The target is the bacterial phosphohistidine phosphatase SixA.

Target sequence: MALFLVQHGKSLPKDKDPEQSLSEEGRADVERIANDAKEHGLHVSRIQHSGKKRAQQTADILASALNPQGGVQKTSGINPLDDVSAVAKQIDHTDNLMLVGHLPFMEKLTSFLLTGLTDRPMLKFQNGGIVCLDIDNGAWVIKWTLMPKLG

Starting binder sequence: MLFSNEAFLREMERYFRNFQEQRANFRPADYYHFLKLRVLRRMEQMTPEERRAARRFLRRLRRYFRREFGISRSQ

Structure prediction before any mutation:
């Protein structure tokens, strides 16, 4: 069972776009990441997003490349400041799920799954980046990361 | 357990190498804490010989993070 965590692509500021849609750069980054994921044969069963425009747009671009059989759906509970423990409980019952959301939520969720604590965000997300977590011998592990900017 | 303590330590070595290769994707202090905690928890199930190997890994880990990032202790 793999879990894919995504921070939405770069978005326009609210004073330029009230819905904070993806910027031109954000869309391009997500498209490149989506193509890279497709080339590596990433298997995603479902893509869920927060419902915010920037997350929906990111999810749609990823779905176009990855063709999840379960499609793209809005889900509750993954907004920037939502409680990660509720989502973590649900994740134990899914397979190859991709979640498209926000910081600090995604970093706190990763910290929580890996350590049981929300204040150890060892992994830095980039806008449009994908983090893959998996369970190995009963514990969550970092399998790989795919980020728009190589470090 | 589905794998040996030797296999576990090899996995920790892979995590350490992954950090070294992709440093920009991680926060050094939190990554060090993550590895240290996992090894310390597993050591409770190790023989004395296995614990010696685990301590050698922890010393290498501590030395690297101290030298590269100034992370010395506390936690």
């Amino acid at each position: 069972m793999a879990l894919f965590l995504v921070q939405h692509g770069k978005s326009l500021p609210k004073d330029k776009d009230p819905e904070q849609s993806l910027s031109e750069e954000g869309r391009a980054d997500v498209e490149r990441i989506a193509n890279d994921a497709k080339e590596h044969g990433l298997h995603v069963s479902r893509i869920q997003h927060s419902g915010k425009k920037r997350a929906q747009q990111t999810a749609d671009i990823l779905a176009s490349a990855l063709n999840p059989q379960g499609g793209v759906q809005k889900t509750s509970g993954i907004n920037p400041l939502d409680d990660v423990s509720a989502v973590a409980k649900q994740i134990d019952h899914t397979d190859n799920l991709m979640l498209v959301g926000h910081l600090p939520f995604m970093e706190k969720l990763t910290s929580f799954l890996l350590t049981g604590l929300t204040d150890r965000p060892m992994l830095k997300f980039q806008n449009g980046g994908i983090v893959c977590l998996d369970i190995d011998n009963g514990a969550w592990v970092i399998k790989w990361t795919l980020m728009p900017k190589l470090g | 357990m589905l794998f040996s303590n030797e296999a576990f330590l090899r996995e920790m070595e892979r995590y350490f190498r992954n950090f070294q290769e992709q440093r920009a994707n991680f926060r050094p202090a939190d990554y060090y804490h993550f590895l240290k905690l996992r090894v310390l928890r597993r050591m409770e199930q190790m023989t004395p010989e296995e614990r010696r190997a685990a301590r050698r890994f922890l010393r290498r880990l501590r030395r690297y993070f101290r030298r590269e990032f100034g992370i010395s202790r506390s936690q």

All structures and binding effects described here are computed predictions, not measurements.

## Mutant 1

The binder's loop residue Phe3 rests against target Asn137, while its Asn25, in helix 1, shares a backbone hydrogen bond with target Lys124. Are F3E and N25L together likely to strengthen binding?

Result: No, they probably weaken it. No reliable bound structure emerges, so contacts cannot show which swap is responsible. The starting binder remains the parent sequence.

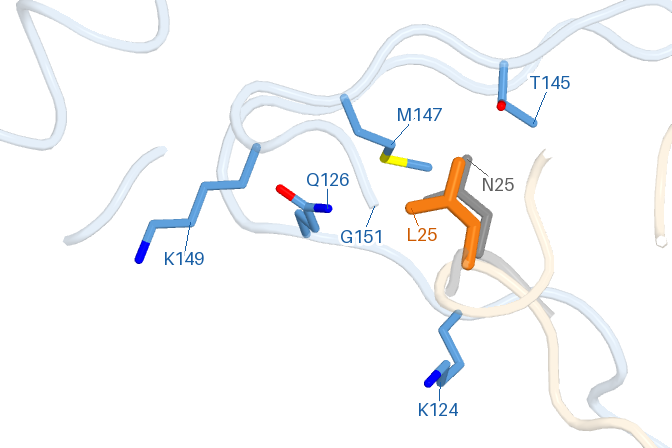
N25L near target Lys124, Thr145 and Met147, with the old side chain gray, the new one orange and target residues blue. Only one of the repeated predictions is pictured each time, with dashes for its possible hydrogen bonds; the discussion ignores those that don't recur across predictions.

## Mutant 2

The binder's loop residue Arg27 forms a salt bridge with target Glu107 and hydrogen bonds to the backbone of Pro121, Met122 and Leu123. Binder Arg38, in helix 2, bonds to target Trp140's backbone. With R27Y and R38T, is binding predicted to be tighter or looser?

Result: Looser, with no dependable placement, and both swaps are dropped. Losing the reach of both arginines may remove too many polar contacts.

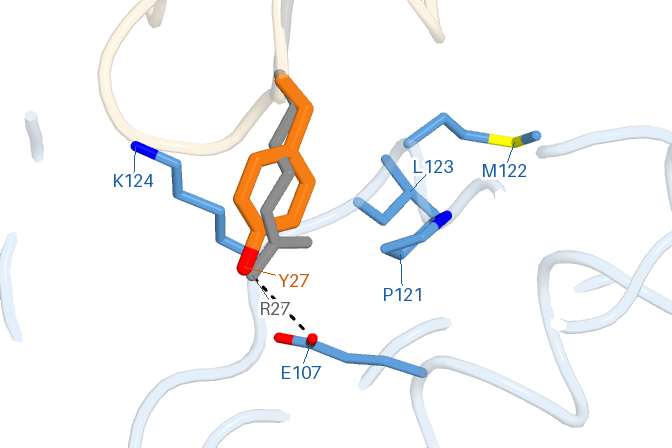
R27Y beside target Glu107 and Pro121 through Lys124.

## Mutant 3

Binder Phe34, in helix 2, nestles against target Leu114, Thr115 and Met122. Is F34Y expected to be affinity-enhancing, affinity-reducing or affinity-neutral?

Result: Affinity-neutral in the model, and not kept. Tyr34 retains Leu114 and Met122 but loses Thr115, and binder Arg38 loses its bond to target Trp140. The ring probably does the work, with the hydroxyl adding no net benefit.

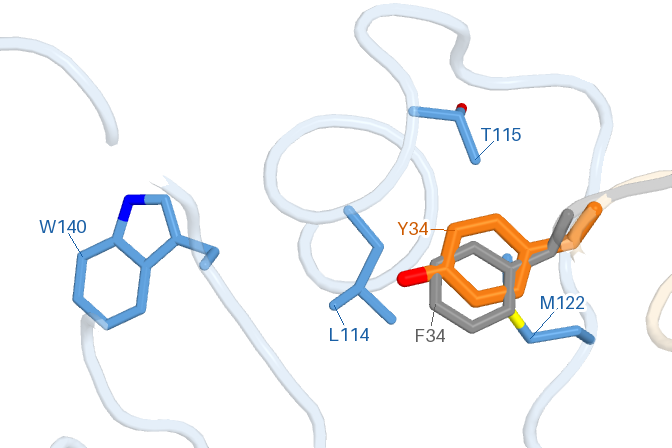
F34Y among target Leu114, Thr115, Met122 and Trp140.

## Mutant 4

Binder Arg27 pairs with target Glu107, and binder Asp30, in helix 2, with target Arg120. A colleague expects R27G with D30E to bind more poorly than the parent sequence. Does the prediction agree?

Result: Yes, and neither swap is kept. The bound arrangement is uncertain, but glycine has no side chain to lay along the target and may make the binder's loop too flexible.

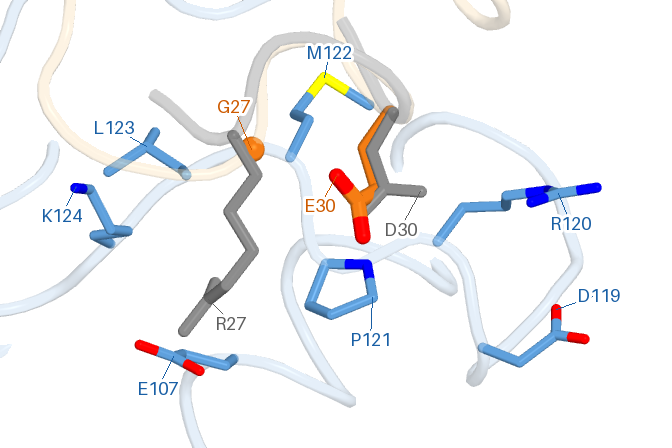
R27G and D30E near target Glu107, Arg120 and Met122.

## Mutant 5

Binder Arg27 grips target Glu107 and nearby backbone, whereas the binder's terminal Gln75 only grazes target Arg120. Is R27K with Q75G likely to strengthen binding?

Result: No, it probably weakens it, and the parent sequence stands. No convincing complex is modelled. Lysine preserves the positive charge, suggesting that charge alone is insufficient, although Q75G could contribute.

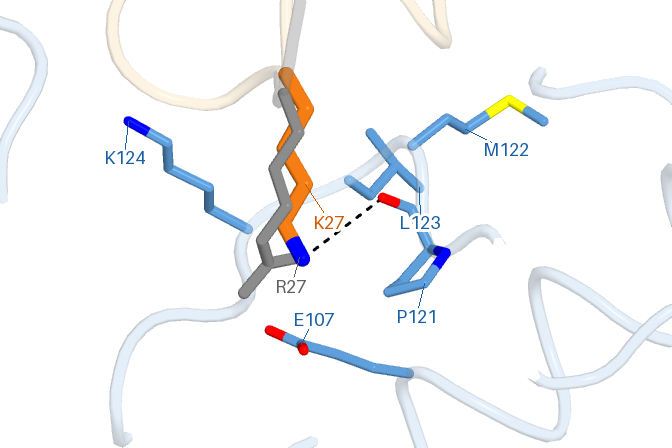
R27K beside target Glu107, Pro121 and Leu123.

## Mutant 6

Besides making polar contacts, binder Arg27 lies against target Pro121 and Lys124. Does R27I alone give tighter or looser predicted binding?

Result: Looser, so arginine stays. The mutant has no trustworthy docked position. Isoleucine, short, branched and nonpolar, presumably cannot replace the interaction with target Glu107.

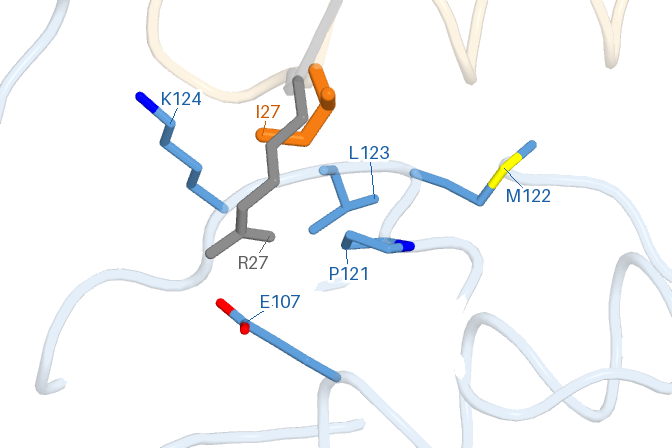
R27I beside target Glu107, Pro121 and Lys124.

## Mutant 7

Binder Phe3 touches target Asn137. Binder Tyr15, in helix 1, covers target Val141 and Ile142 and hydrogen bonds to the latter's backbone. How would you categorise F3E with Y15Q: enhancing, reducing or neutral for predicted affinity?

Result: Strongly enhancing in the model, and this mutant becomes the parent sequence. Glu3 still touches Asn137 and adds a bond to it through its own backbone, while Gln15 keeps only Val141. Binder Gln22 and Asn25 gain hydrogen bonds to target Thr145, though binder Asp30 loses its salt bridge to target Arg120. A slimmer residue at 15 may let helix 1 settle better, but the credit cannot be divided between the swaps.

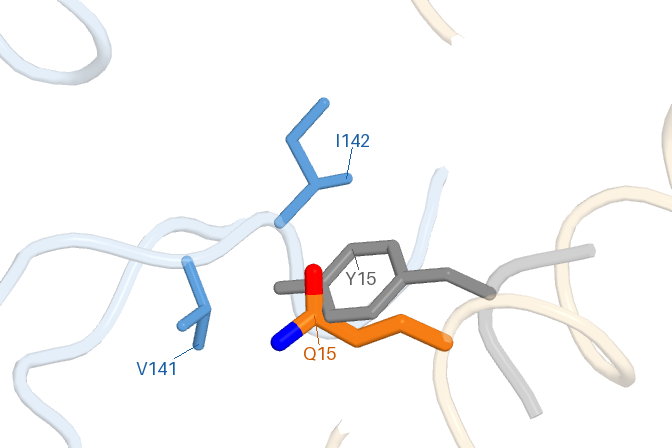
Y15Q next to target Val141 and Ile142.

## Mutant 8

Binder Glu11, in helix 1, sits against the like-charged target Asp136 but pairs with target Lys143. Binder Arg27 still pairs with target Glu107. Is it true that E11K with R27W is predicted to bind more poorly?

Result: Yes, far more poorly, and both are discarded. Lys11 bonds to Asp136's backbone and Trp27 spreads over target Pro121 through Lys124, but both original salt bridges disappear. The new contacts apparently cannot repay the lost polar ones.

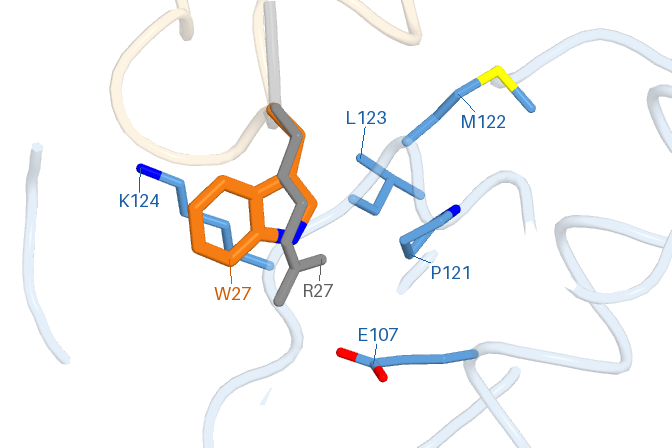
R27W beside target Glu107 and Pro121 through Lys124.

## Mutant 9

Binder Asn25 bonds to target Lys124 and Thr145, and binder Arg27 pairs backbone to backbone with target Met122. Are N25L and R27P likely to strengthen binding?

Result: No, they probably weaken it greatly, and neither is retained. The complex cannot be modelled with confidence. Proline lacks a backbone amide hydrogen and leucine a polar tip, so both could disrupt hydrogen bonding.

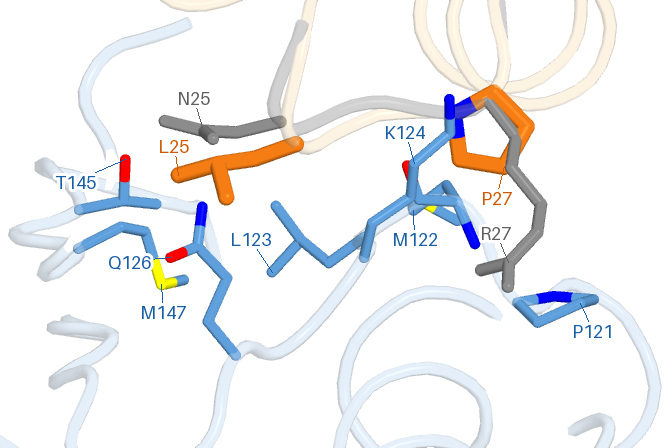
R27P and N25L near target Met122, Lys124 and Thr145.

## Mutant 10

Binder Arg42, in helix 2, only brushes target Asn137. Would you expect R42P to bind more tightly or more loosely than the parent sequence?

Result: Neither; predicted binding is about the same, and the swap is left out. Pro42 makes no lasting target contact. Proline often disturbs helices, but this position may be too peripheral for that to matter.

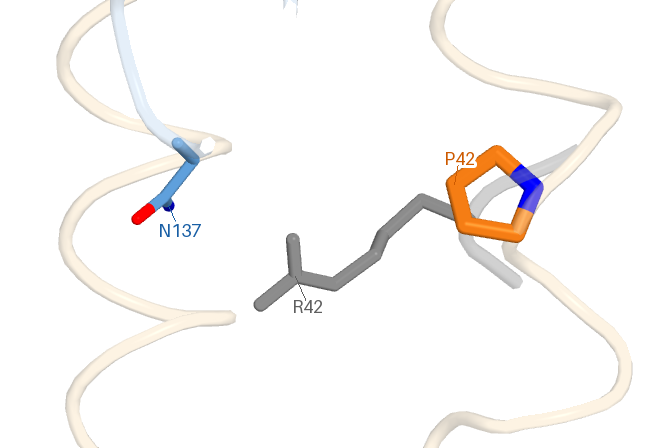
R42P near target Asn137.

## Mutant 11

Binder Asp30 now leans on target Arg120 and Met122 without a salt bridge. Is the computed effect of D30N affinity-enhancing, affinity-reducing or affinity-neutral?

Result: Affinity-enhancing by a large predicted margin, so D30N joins the parent sequence. Asn30 hydrogen bonds to target Pro121's backbone, a bond that binder Arg27 gives up. The likely reason is that an amide can donate a hydrogen to a backbone carbonyl, which charged aspartate cannot.

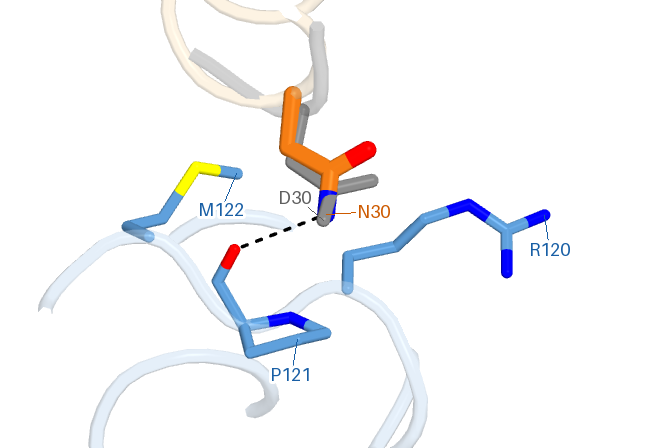
D30N beside target Arg120, Pro121 and Met122.

## Mutant 12

In the binder's loop, Phe26 sits against target Leu123 and Ile142, and Arg27 reaches target Glu107. A colleague thinks F26W with R27H lowers predicted affinity. Do you agree?

Result: Your colleague is right: it falls steeply, and the parent sequence is unchanged. With no credible complex to inspect, one can only infer that tryptophan may crowd its site or that histidine falls short of Glu107.

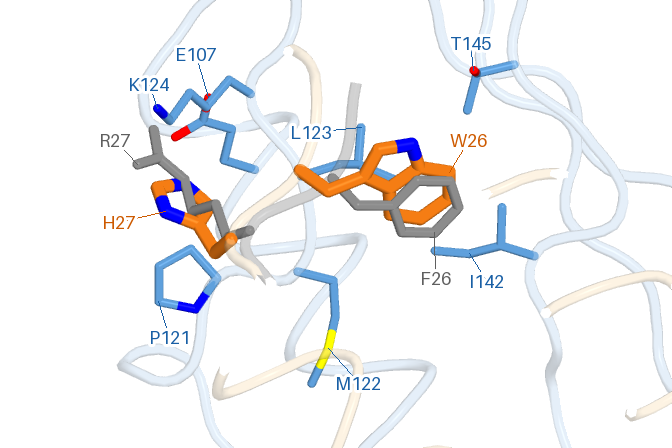
R27H and F26W near target Glu107, Leu123 and Ile142.

## Mutant 13

Binder Asn30 bonds to the target backbone at Pro121, and binder Arg38 does so at Leu114 and Trp140. Is N30M with R38V likely to strengthen binding?

Result: No, it probably weakens it sharply, and both swaps are rejected. Met30 lies along target Arg120, Pro121 and Met122, while Val38 has no steady partner. Nonpolar side chains seem poor substitutes for these hydrogen bond donors, though neither swap is isolated.

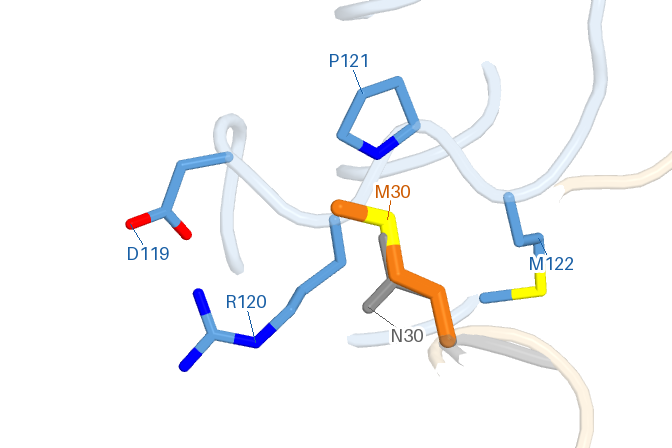
N30M beside target Asp119 through Met122.

## Mutant 14

Binder Asn25 bonds to target Thr145, touches Met147 and pairs with the backbone of Lys124. Is N25L alone predicted to bind more tightly or more loosely?

Result: More loosely, so asparagine stays. Leu25 preserves the Lys124 and Met147 contacts but loses Thr145, as does binder Gln22. This suggests that the small polar network around Thr145 matters.

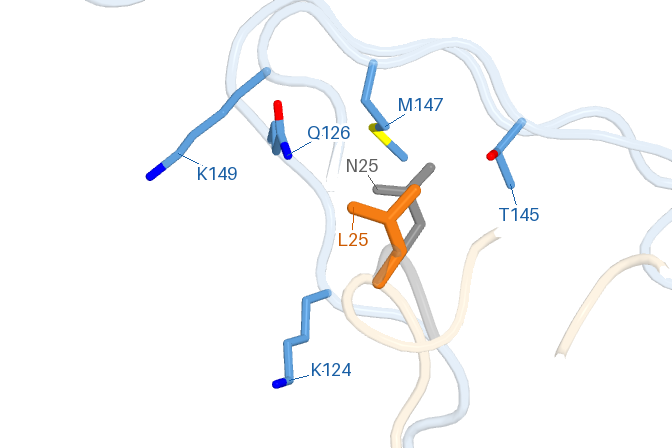
N25L among target Lys124, Thr145 and Met147.

## Mutant 15

Binder Asn18, in helix 1, scarcely reaches target Ile142, Lys143 and Trp144, while binder Arg27 holds its salt bridge to target Glu107. Would you class N18Y with R27Y as enhancing, reducing or neutral for modelled affinity?

Result: Neutral in the prediction, and neither is carried forward. Tyr27 hydrogen bonds to Glu107 and keeps the packing along target Pro121 through Lys124. Tyr18 meets Trp144 and bonds to target Thr145, which binder Gln22 releases. Tyrosine may partly replace arginine, with Tyr18 perhaps covering any shortfall.

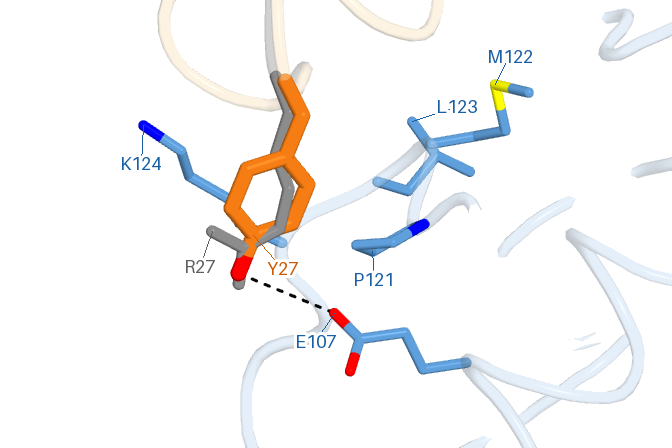
R27Y beside target Glu107, Met122 and Lys124.

## Mutant 16

Binder Gln22, in helix 1, bonds to both the backbone and side chain of target Thr145. Is a colleague correct to expect poorer binding from Q22T?

Result: No, predicted binding is comparable, and the parent sequence stays. Thr22 hardly reaches Thr145, but binder Asn25 and Phe26 close in on it, possibly compensating.

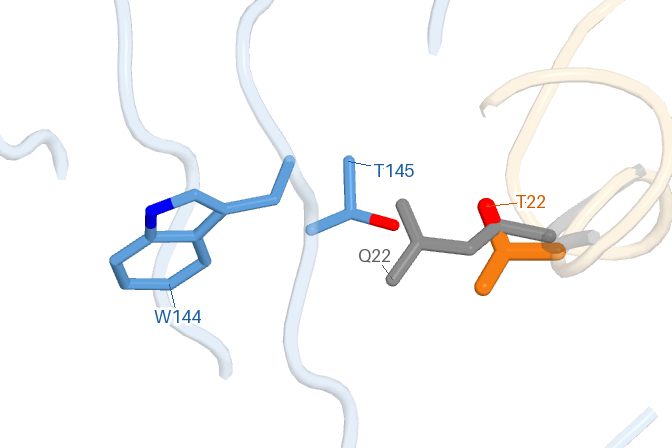
Q22T near target Trp144 and Thr145.

## Mutant 17

Binder Asn18 skims target Ile142 through Trp144, and binder Arg42 skims target Asn137. Is N18E with R42N likely to strengthen binding?

Result: No, it probably weakens it severely, and neither is kept. No reliable complex emerges, and the faint original contacts do not explain so large a loss.

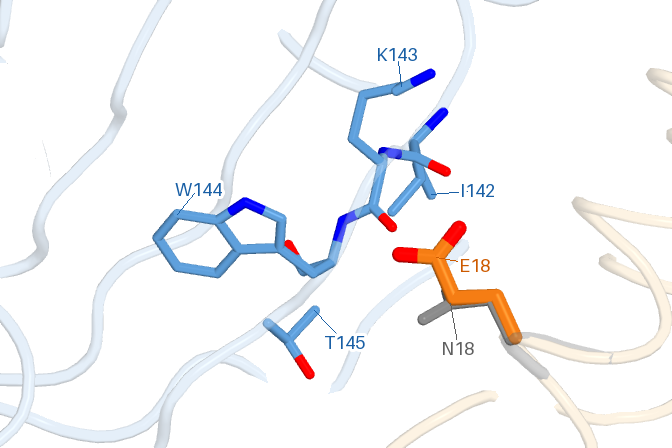
N18E near target Ile142 through Thr145.

## The best design and what SixA favors

The best design carries F3E, Y15Q and D30N, and is predicted to bind far better than the start, with a confidently modelled interface.

Final sequence: MLESNEAFLREMERQFRNFQEQRANFRPANYYHFLKLRVLRRMEQMTPEERRAARRFLRRLRRYFRREFGISRSQ

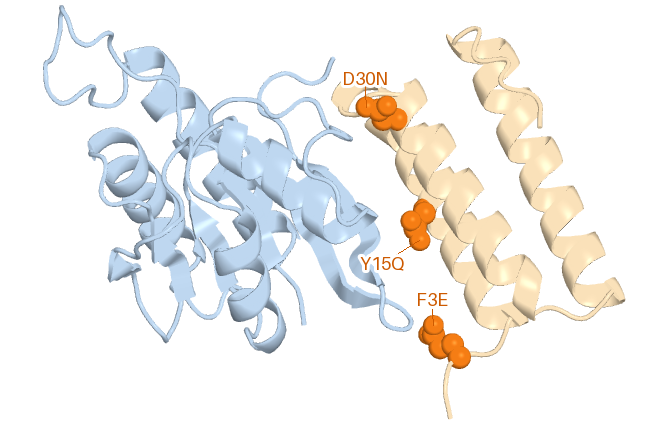
The whole final complex, with the target pale blue, the binder pale orange and side chains that differ from the start as orange spheres.

The predictions favor a binder that hydrogen bonds to SixA's exposed backbone. The clearest case is asparagine at binder position 30, facing target Pro121. Position 27 suits a long side chain with a polar tip that can follow the target loop and reach Glu107: arginine, or tyrosine when accompanied by N18Y. Position 25 favors asparagine over leucine beside target Thr145. Binder Arg38 bonds to target Leu114 and Trp140, although its contribution is never isolated.

Binder Phe26, Tyr31 and Phe34 supply aromatic packing across target Leu114, Met122, Leu123 and Ile142, and binder Glu3 and Gln15 are favored as a pair. F34Y, Q22T and R42P are each tolerated without predicted gain.

The predictions disfavor short or nonpolar residues at binder position 27, nonpolar replacements at 25 or at 30 and 38 together, and N18E combined with R42N.